Interviewer: The target is a HEAT repeat domain-containing protein from Hyphomicrobiales: MKQAGSAATQVELARRAHVTELFNRAAGQLGDGQLEVRLAAIYVLREIGRDFPDLADPVFELLQAHLRERRSRYEESEPPIDVRAIVETLRMRIAADEPSGEF

The starting antibody Fv is: VH: EVQLLESGPGLVKPSQTLSLTCTVSGGSVSSSVYNWSWIRQHPGKGLEWIGYISSSGSTNYNPSLKSRVAMSVDTSKNQFSLTLSSVTAADTAVYYCARLDNRKVALDIWGQGTLVTVSS VL: DIQMTQSPSSLSASVGDRVTIACRASQSVYFFVNWYQQKPGKAPKLLIYAADLLYSGVPSRFSGSGSGTDFTLTISSVRPEDFATYFCQQSFSLDLTFGQGTKVDIK

Designer: All structures and outcomes here are computed predictions, not measurements.

Interviewer: Numbering each chain sequentially, with H: for heavy and L: for light, what does H:K104L/L:F32A/L:S56T do?

Designer: L:Phe32 in CDR-L1 rests against target Phe60, Gln64 and Leu90; the other two lack steady contacts. The mutant is predicted to be very harmful and has no reliable pose. Losing the ring probably leaves a hydrophobic gap, though that substitution is not isolated.

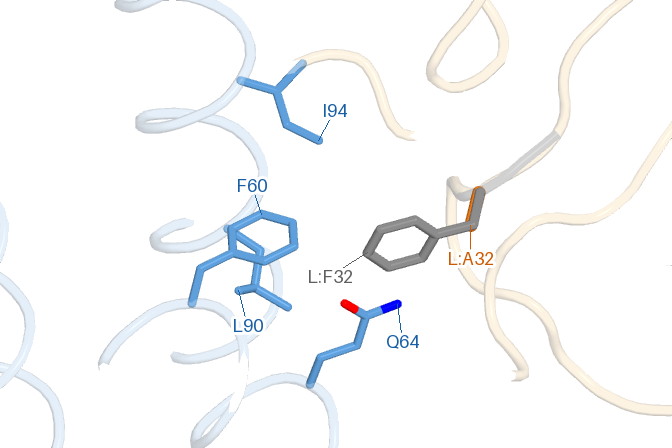
L:F32A overlaid on the earlier pose, with the old side chain gray, the new one orange, and target Phe60, Gln64, Leu90 and Ile94 blue. Throughout, dashed lines are the polar contacts of just the one model drawn; some don't hold up in repeat predictions, and the text doesn't count them.

Interviewer: What about L:S56N?

Designer: This CDR-L2 serine has no lasting contact with the target. The substitution is predicted to be harmless, without gain, so the start remains the running best. Asparagine finds no partner either.

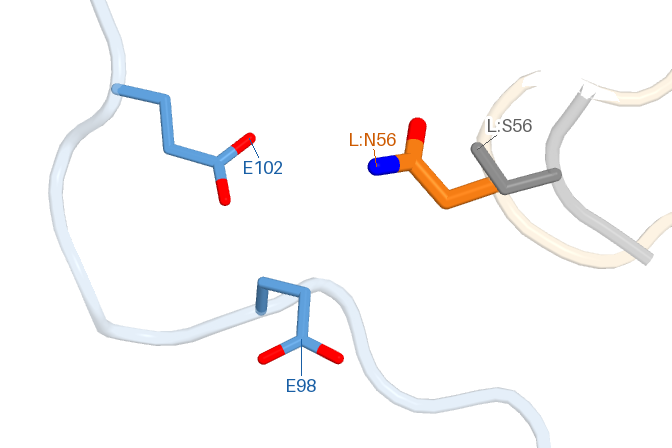
L:S56N with target Glu98 and Glu102.

Interviewer: And L:Y30L?

Designer: L:Tyr30 in CDR-L1 covers target Leu67, Val83 and Val87. Leucine is inferior by the score, and its pose is uncertain. Although hydrophobic, it may not span this helical patch as a ring does.

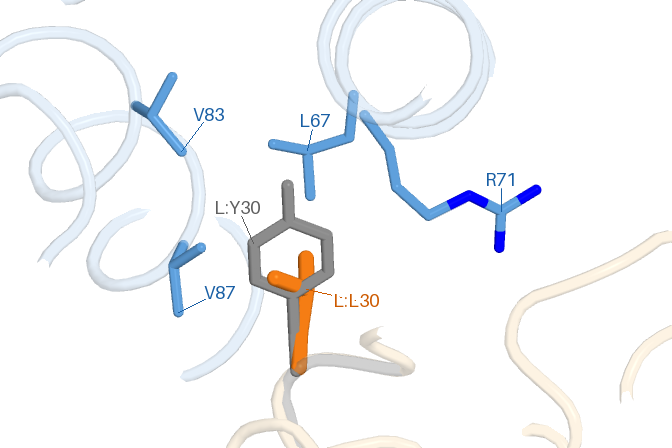
L:Y30L overlaid on the earlier pose, with target Leu67, Arg71, Val83 and Val87.

Interviewer: How does H:K104F/L:F31Y/L:L94W fare?

Designer: H:Lys104 in CDR-H3 has no steady partner. L:Phe31 lies against target Val87, Leu90, Arg91 and Ile94, and L:Leu94 in CDR-L3 against target Arg68. The combination is predicted to destabilize the complex greatly, and no dependable pose emerges. A hydroxyl in a largely nonpolar patch could be costly, as could the added bulk elsewhere.

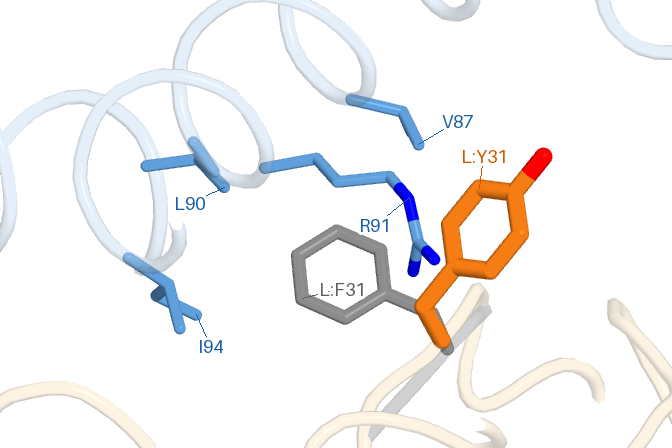
L:F31Y overlaid on the earlier pose, with target Val87, Leu90, Arg91 and Ile94.

Interviewer: What happens with H:R103Y/L:F31Y/L:L53T?

Designer: Alongside that same L:Phe31 site, H:Arg103 contacts target Asp97, and L:Leu53 grazes target Arg91 and Ile94. By the score, this mutant is far inferior. Its placement is unresolved. Sharing L:F31Y with the previous mutant makes that substitution a suspect, without proving it responsible.

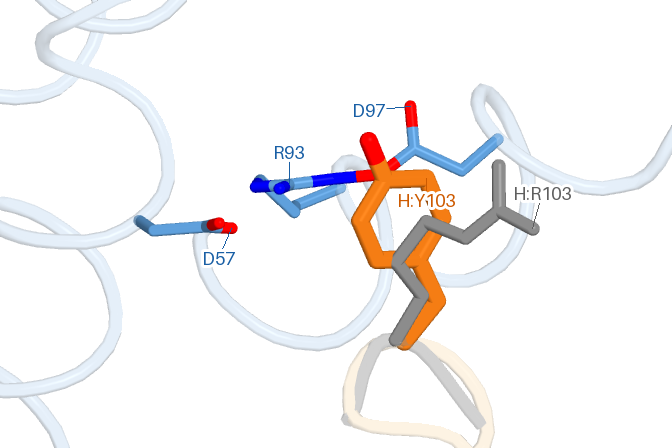
H:R103Y overlaid on the earlier pose, with target Asp57, Arg93 and Asp97.

Interviewer: What about L:Y30V?

Designer: This replaces the ring over target Leu67, Val83 and Val87. Valine is predicted to be harmful, with no trustworthy pose. Like leucine, it probably offers too little reach and surface.

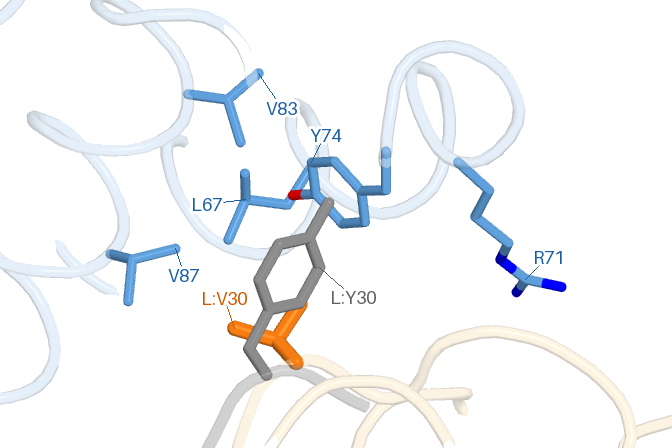
L:Y30V with target Leu67, Arg71, Tyr74, Val83 and Val87.

Interviewer: And L:Y30R/L:A50G/L:F92Y?

Designer: Besides that tyrosine, this changes L:Ala50, which touches target Ile94 and has a backbone hydrogen bond to Arg91. L:Phe92 meets target Leu67 and Arg68, with backbone hydrogen bonds to Gln64 and Arg68. Together the substitutions are predicted to destabilize the complex severely. Without a reliable pose, blame is unclear, though putting charge on a hydrophobic patch is a plausible cost.

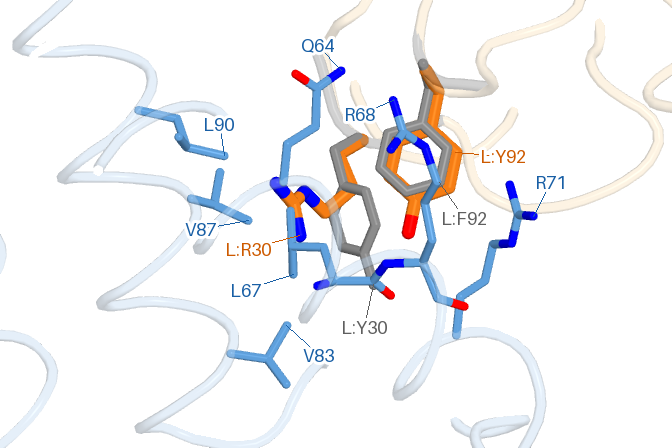
L:Y30R/L:F92Y overlaid on the earlier pose, with target residues including Leu67, Arg68, Val83 and Val87.

Interviewer: What does L:A50E do?

Designer: The small CDR-L2 alanine sits against target Arg91 and Ile94. Glutamate is predicted to be very harmful, and its contacts cannot be assigned. A nearby arginine does not guarantee a salt bridge: there may be no room for a longer, charged side chain.

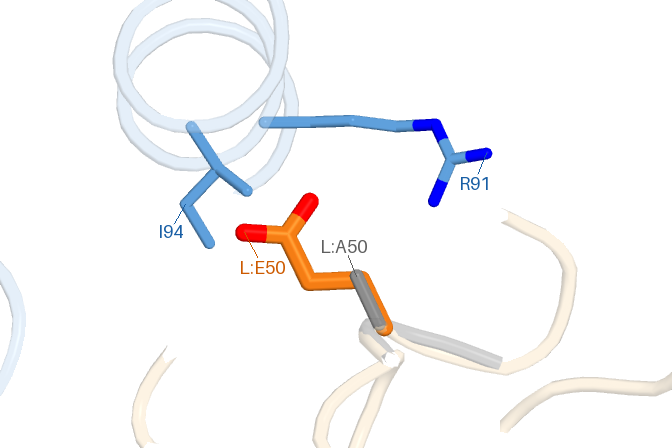
L:A50E overlaid on the earlier pose, with target Arg91 and Ile94.

Interviewer: How about H:R103H/H:K104R/L:F92Y?

Designer: H:Arg103 touches target Asp97, H:Lys104 lacks a steady partner, and L:Phe92 engages target Gln64, Leu67 and Arg68. The mutant is inferior by the score, with an uncertain pose. Losing the arginine's reach or adding the hydroxyl might matter, but the effects cannot be separated.

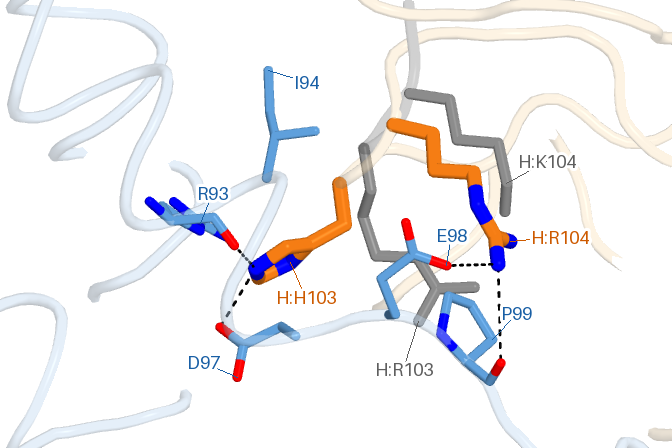
H:R103H/H:K104R with target Arg93, Ile94, Asp97, Glu98 and Pro99.

Interviewer: And L:S56Y?

Designer: The serine makes no persistent contact. Tyrosine is about level by the score and is not kept. It also stays unengaged, suggesting that this position lies outside the interface.

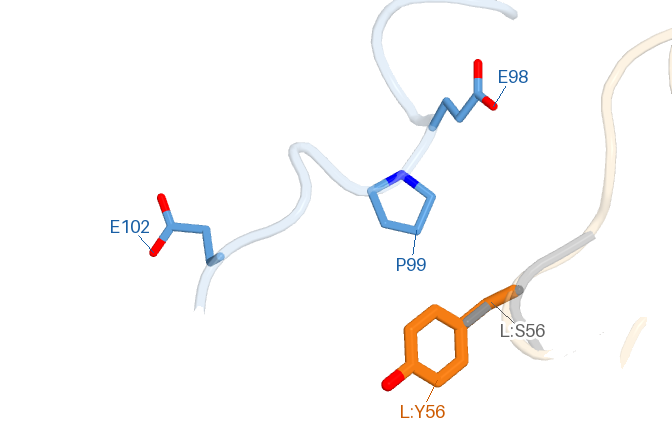
L:S56Y with target Glu98, Pro99 and Glu102.

Interviewer: What about H:D101N?

Designer: This CDR-H3 aspartate makes no persistent contact. The substitution is predicted to be helpful, and the mutant becomes the running best. Asparagine has no target partner either, so contacts do not explain the gain. Removing the charge might alter the loop's preferred shape.

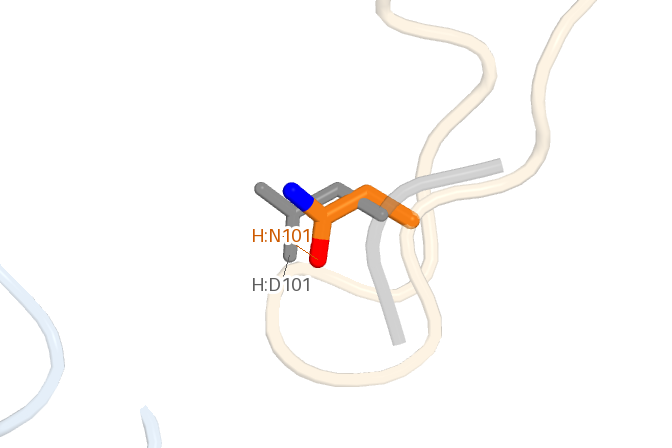
H:D101N, with no target residue near enough to draw.

Interviewer: On that background, how does H:S56G/L:S91A/L:L94D fare?

Designer: H:Ser56 in CDR-H2 has no steady partner, L:Ser91 brushes target Gln64, and L:Leu94 leans on target Arg68. The mutant is inferior by the score and is dropped. L:Asp94 forms a salt bridge with target Arg68, L:Ala91 grazes target Gln64 and Arg68, and H:Gly56 stays unengaged. The bridge may not repay the lost packing.

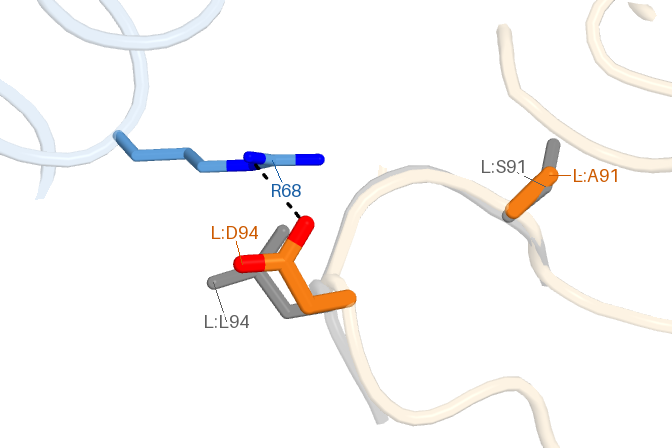
L:L94D/L:S91A with target Arg68.

Interviewer: And H:S56G/H:A106R/L:L94D?

Designer: Only L:Leu94 has a steady contact, with target Arg68; H:Ala106 sits in CDR-H3. This combination is predicted to stabilize the complex and becomes the running best. L:Asp94 only skims target Arg68, and neither new heavy-chain residue engages the target steadily. However, H:Arg103 trades target Asp97 for a salt bridge with Glu98, while H:Lys104 packs against target Ile94 and hydrogen-bonds to its backbone. The gain may come from repositioning CDR-H3.

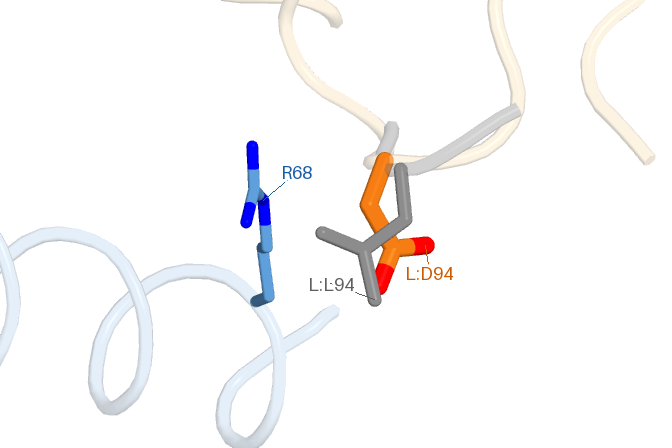
L:L94D with target Arg68.

Interviewer: What does adding L:S91A do?

Designer: This CDR-L3 serine now lightly touches target Arg68. Alanine is predicted to be harmless but no improvement, and is not kept. It retains that touch, although the H:Arg103 bridge to target Glu98 and the L:Gln27 contact with target Arg71 disappear. This mutant differs from the inferior H:S56G/L:S91A/L:L94D mutant only by H:A106R, so that arginine appears helpful in this background.

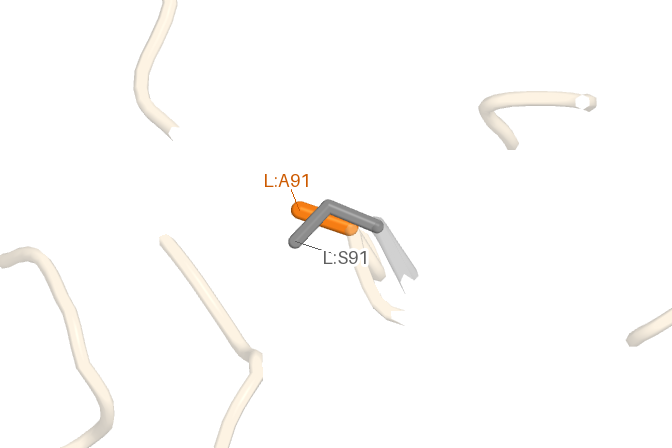
L:S91A, with no target residue near enough to draw.

Interviewer: How about L:S28V/L:F31Y/L:S91A?

Designer: L:Ser28 in CDR-L1 has no steady partner, L:Phe31 covers target Val87, Leu90, Arg91 and Ile94, and L:Ser91 brushes target Arg68. The mutant is predicted to be harmful. L:Tyr31 keeps target Val87 and Arg91 but loses Leu90 and Ile94. L:Val28 grazes target Arg71 and Glu75, and L:Ala91 disengages. Elsewhere, L:Phe32 picks up target Ile94, and H:Arg106 replaces H:Arg103 in bridging to target Glu98. The hydroxyl plausibly displaces the ring, though L:F31Y never appears alone.

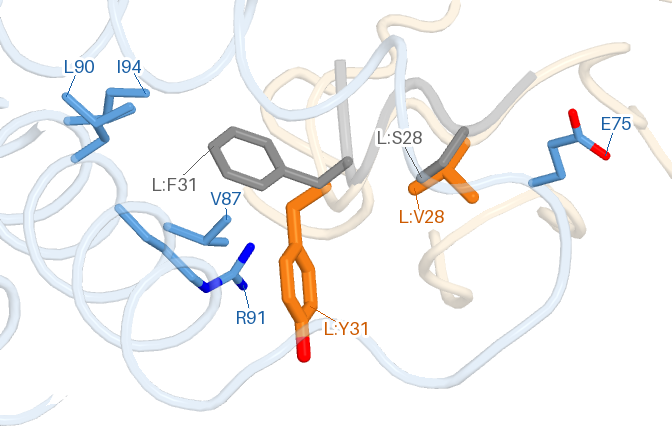
L:F31Y/L:S28V with target Glu75, Val87, Leu90, Arg91 and Ile94.

Interviewer: Which design is best overall?

Designer: The one carrying H:S56G/H:D101N/H:A106R/L:L94D, which is far superior to the start by the score and has a confidently modelled interface: VH: EVQLLESGPGLVKPSQTLSLTCTVSGGSVSSSVYNWSWIRQHPGKGLEWIGYISSGGSTNYNPSLKSRVAMSVDTSKNQFSLTLSSVTAADTAVYYCARLNNRKVRLDIWGQGTLVTVSS VL: DIQMTQSPSSLSASVGDRVTIACRASQSVYFFVNWYQQKPGKAPKLLIYAADLLYSGVPSRFSGSGSGTDFTLTISSVRPEDFATYFCQQSFSDDLTFGQGTKVDIK

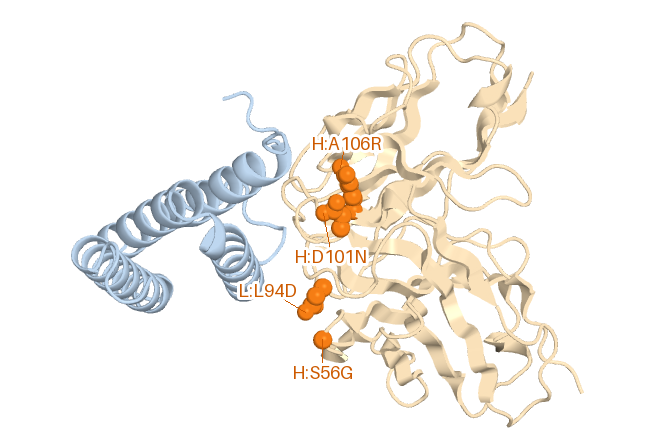
The whole final complex, with the target pale blue, the binder pale orange, and side chains differing from the start as orange spheres.

Interviewer: What does this target want from a binder?

Designer: The predictions favor aromatic rings on the target's hydrophobic helical surface: L:Tyr30 over Leu67, Val83, Val87 and the loop residue Pro79; L:Phe31 over Val87, Leu90, Arg91 and Ile94; L:Phe32 on Leu90; and L:Phe92 against Leu67, Arg68 and Arg71. Beside them, they favor a small L:Ala50 and an acidic L:Asp52 at target Arg91, with L:Tyr49 on target Ile94 and L:Leu53 on target Ala95.

In CDR-H3 they favor long, basic side chains. H:Arg103 bridges target Asp57 and Glu98 despite the nearby Arg93, and H:Lys104 hydrogen-bonds to the target backbone at Ile94 and Ala96. Hydrophobic H:Val105 covers target Phe60, while neutral H:Asn101 and basic H:Arg106 seem to help indirectly.

They disfavor smaller aliphatic residues at L:Tyr30 and glutamate at L:Ala50. Less certainly, because the evidence comes from combined substitutions, they disfavor removing the L:Phe32 ring or adding hydroxyls to L:Phe31 and L:Phe92.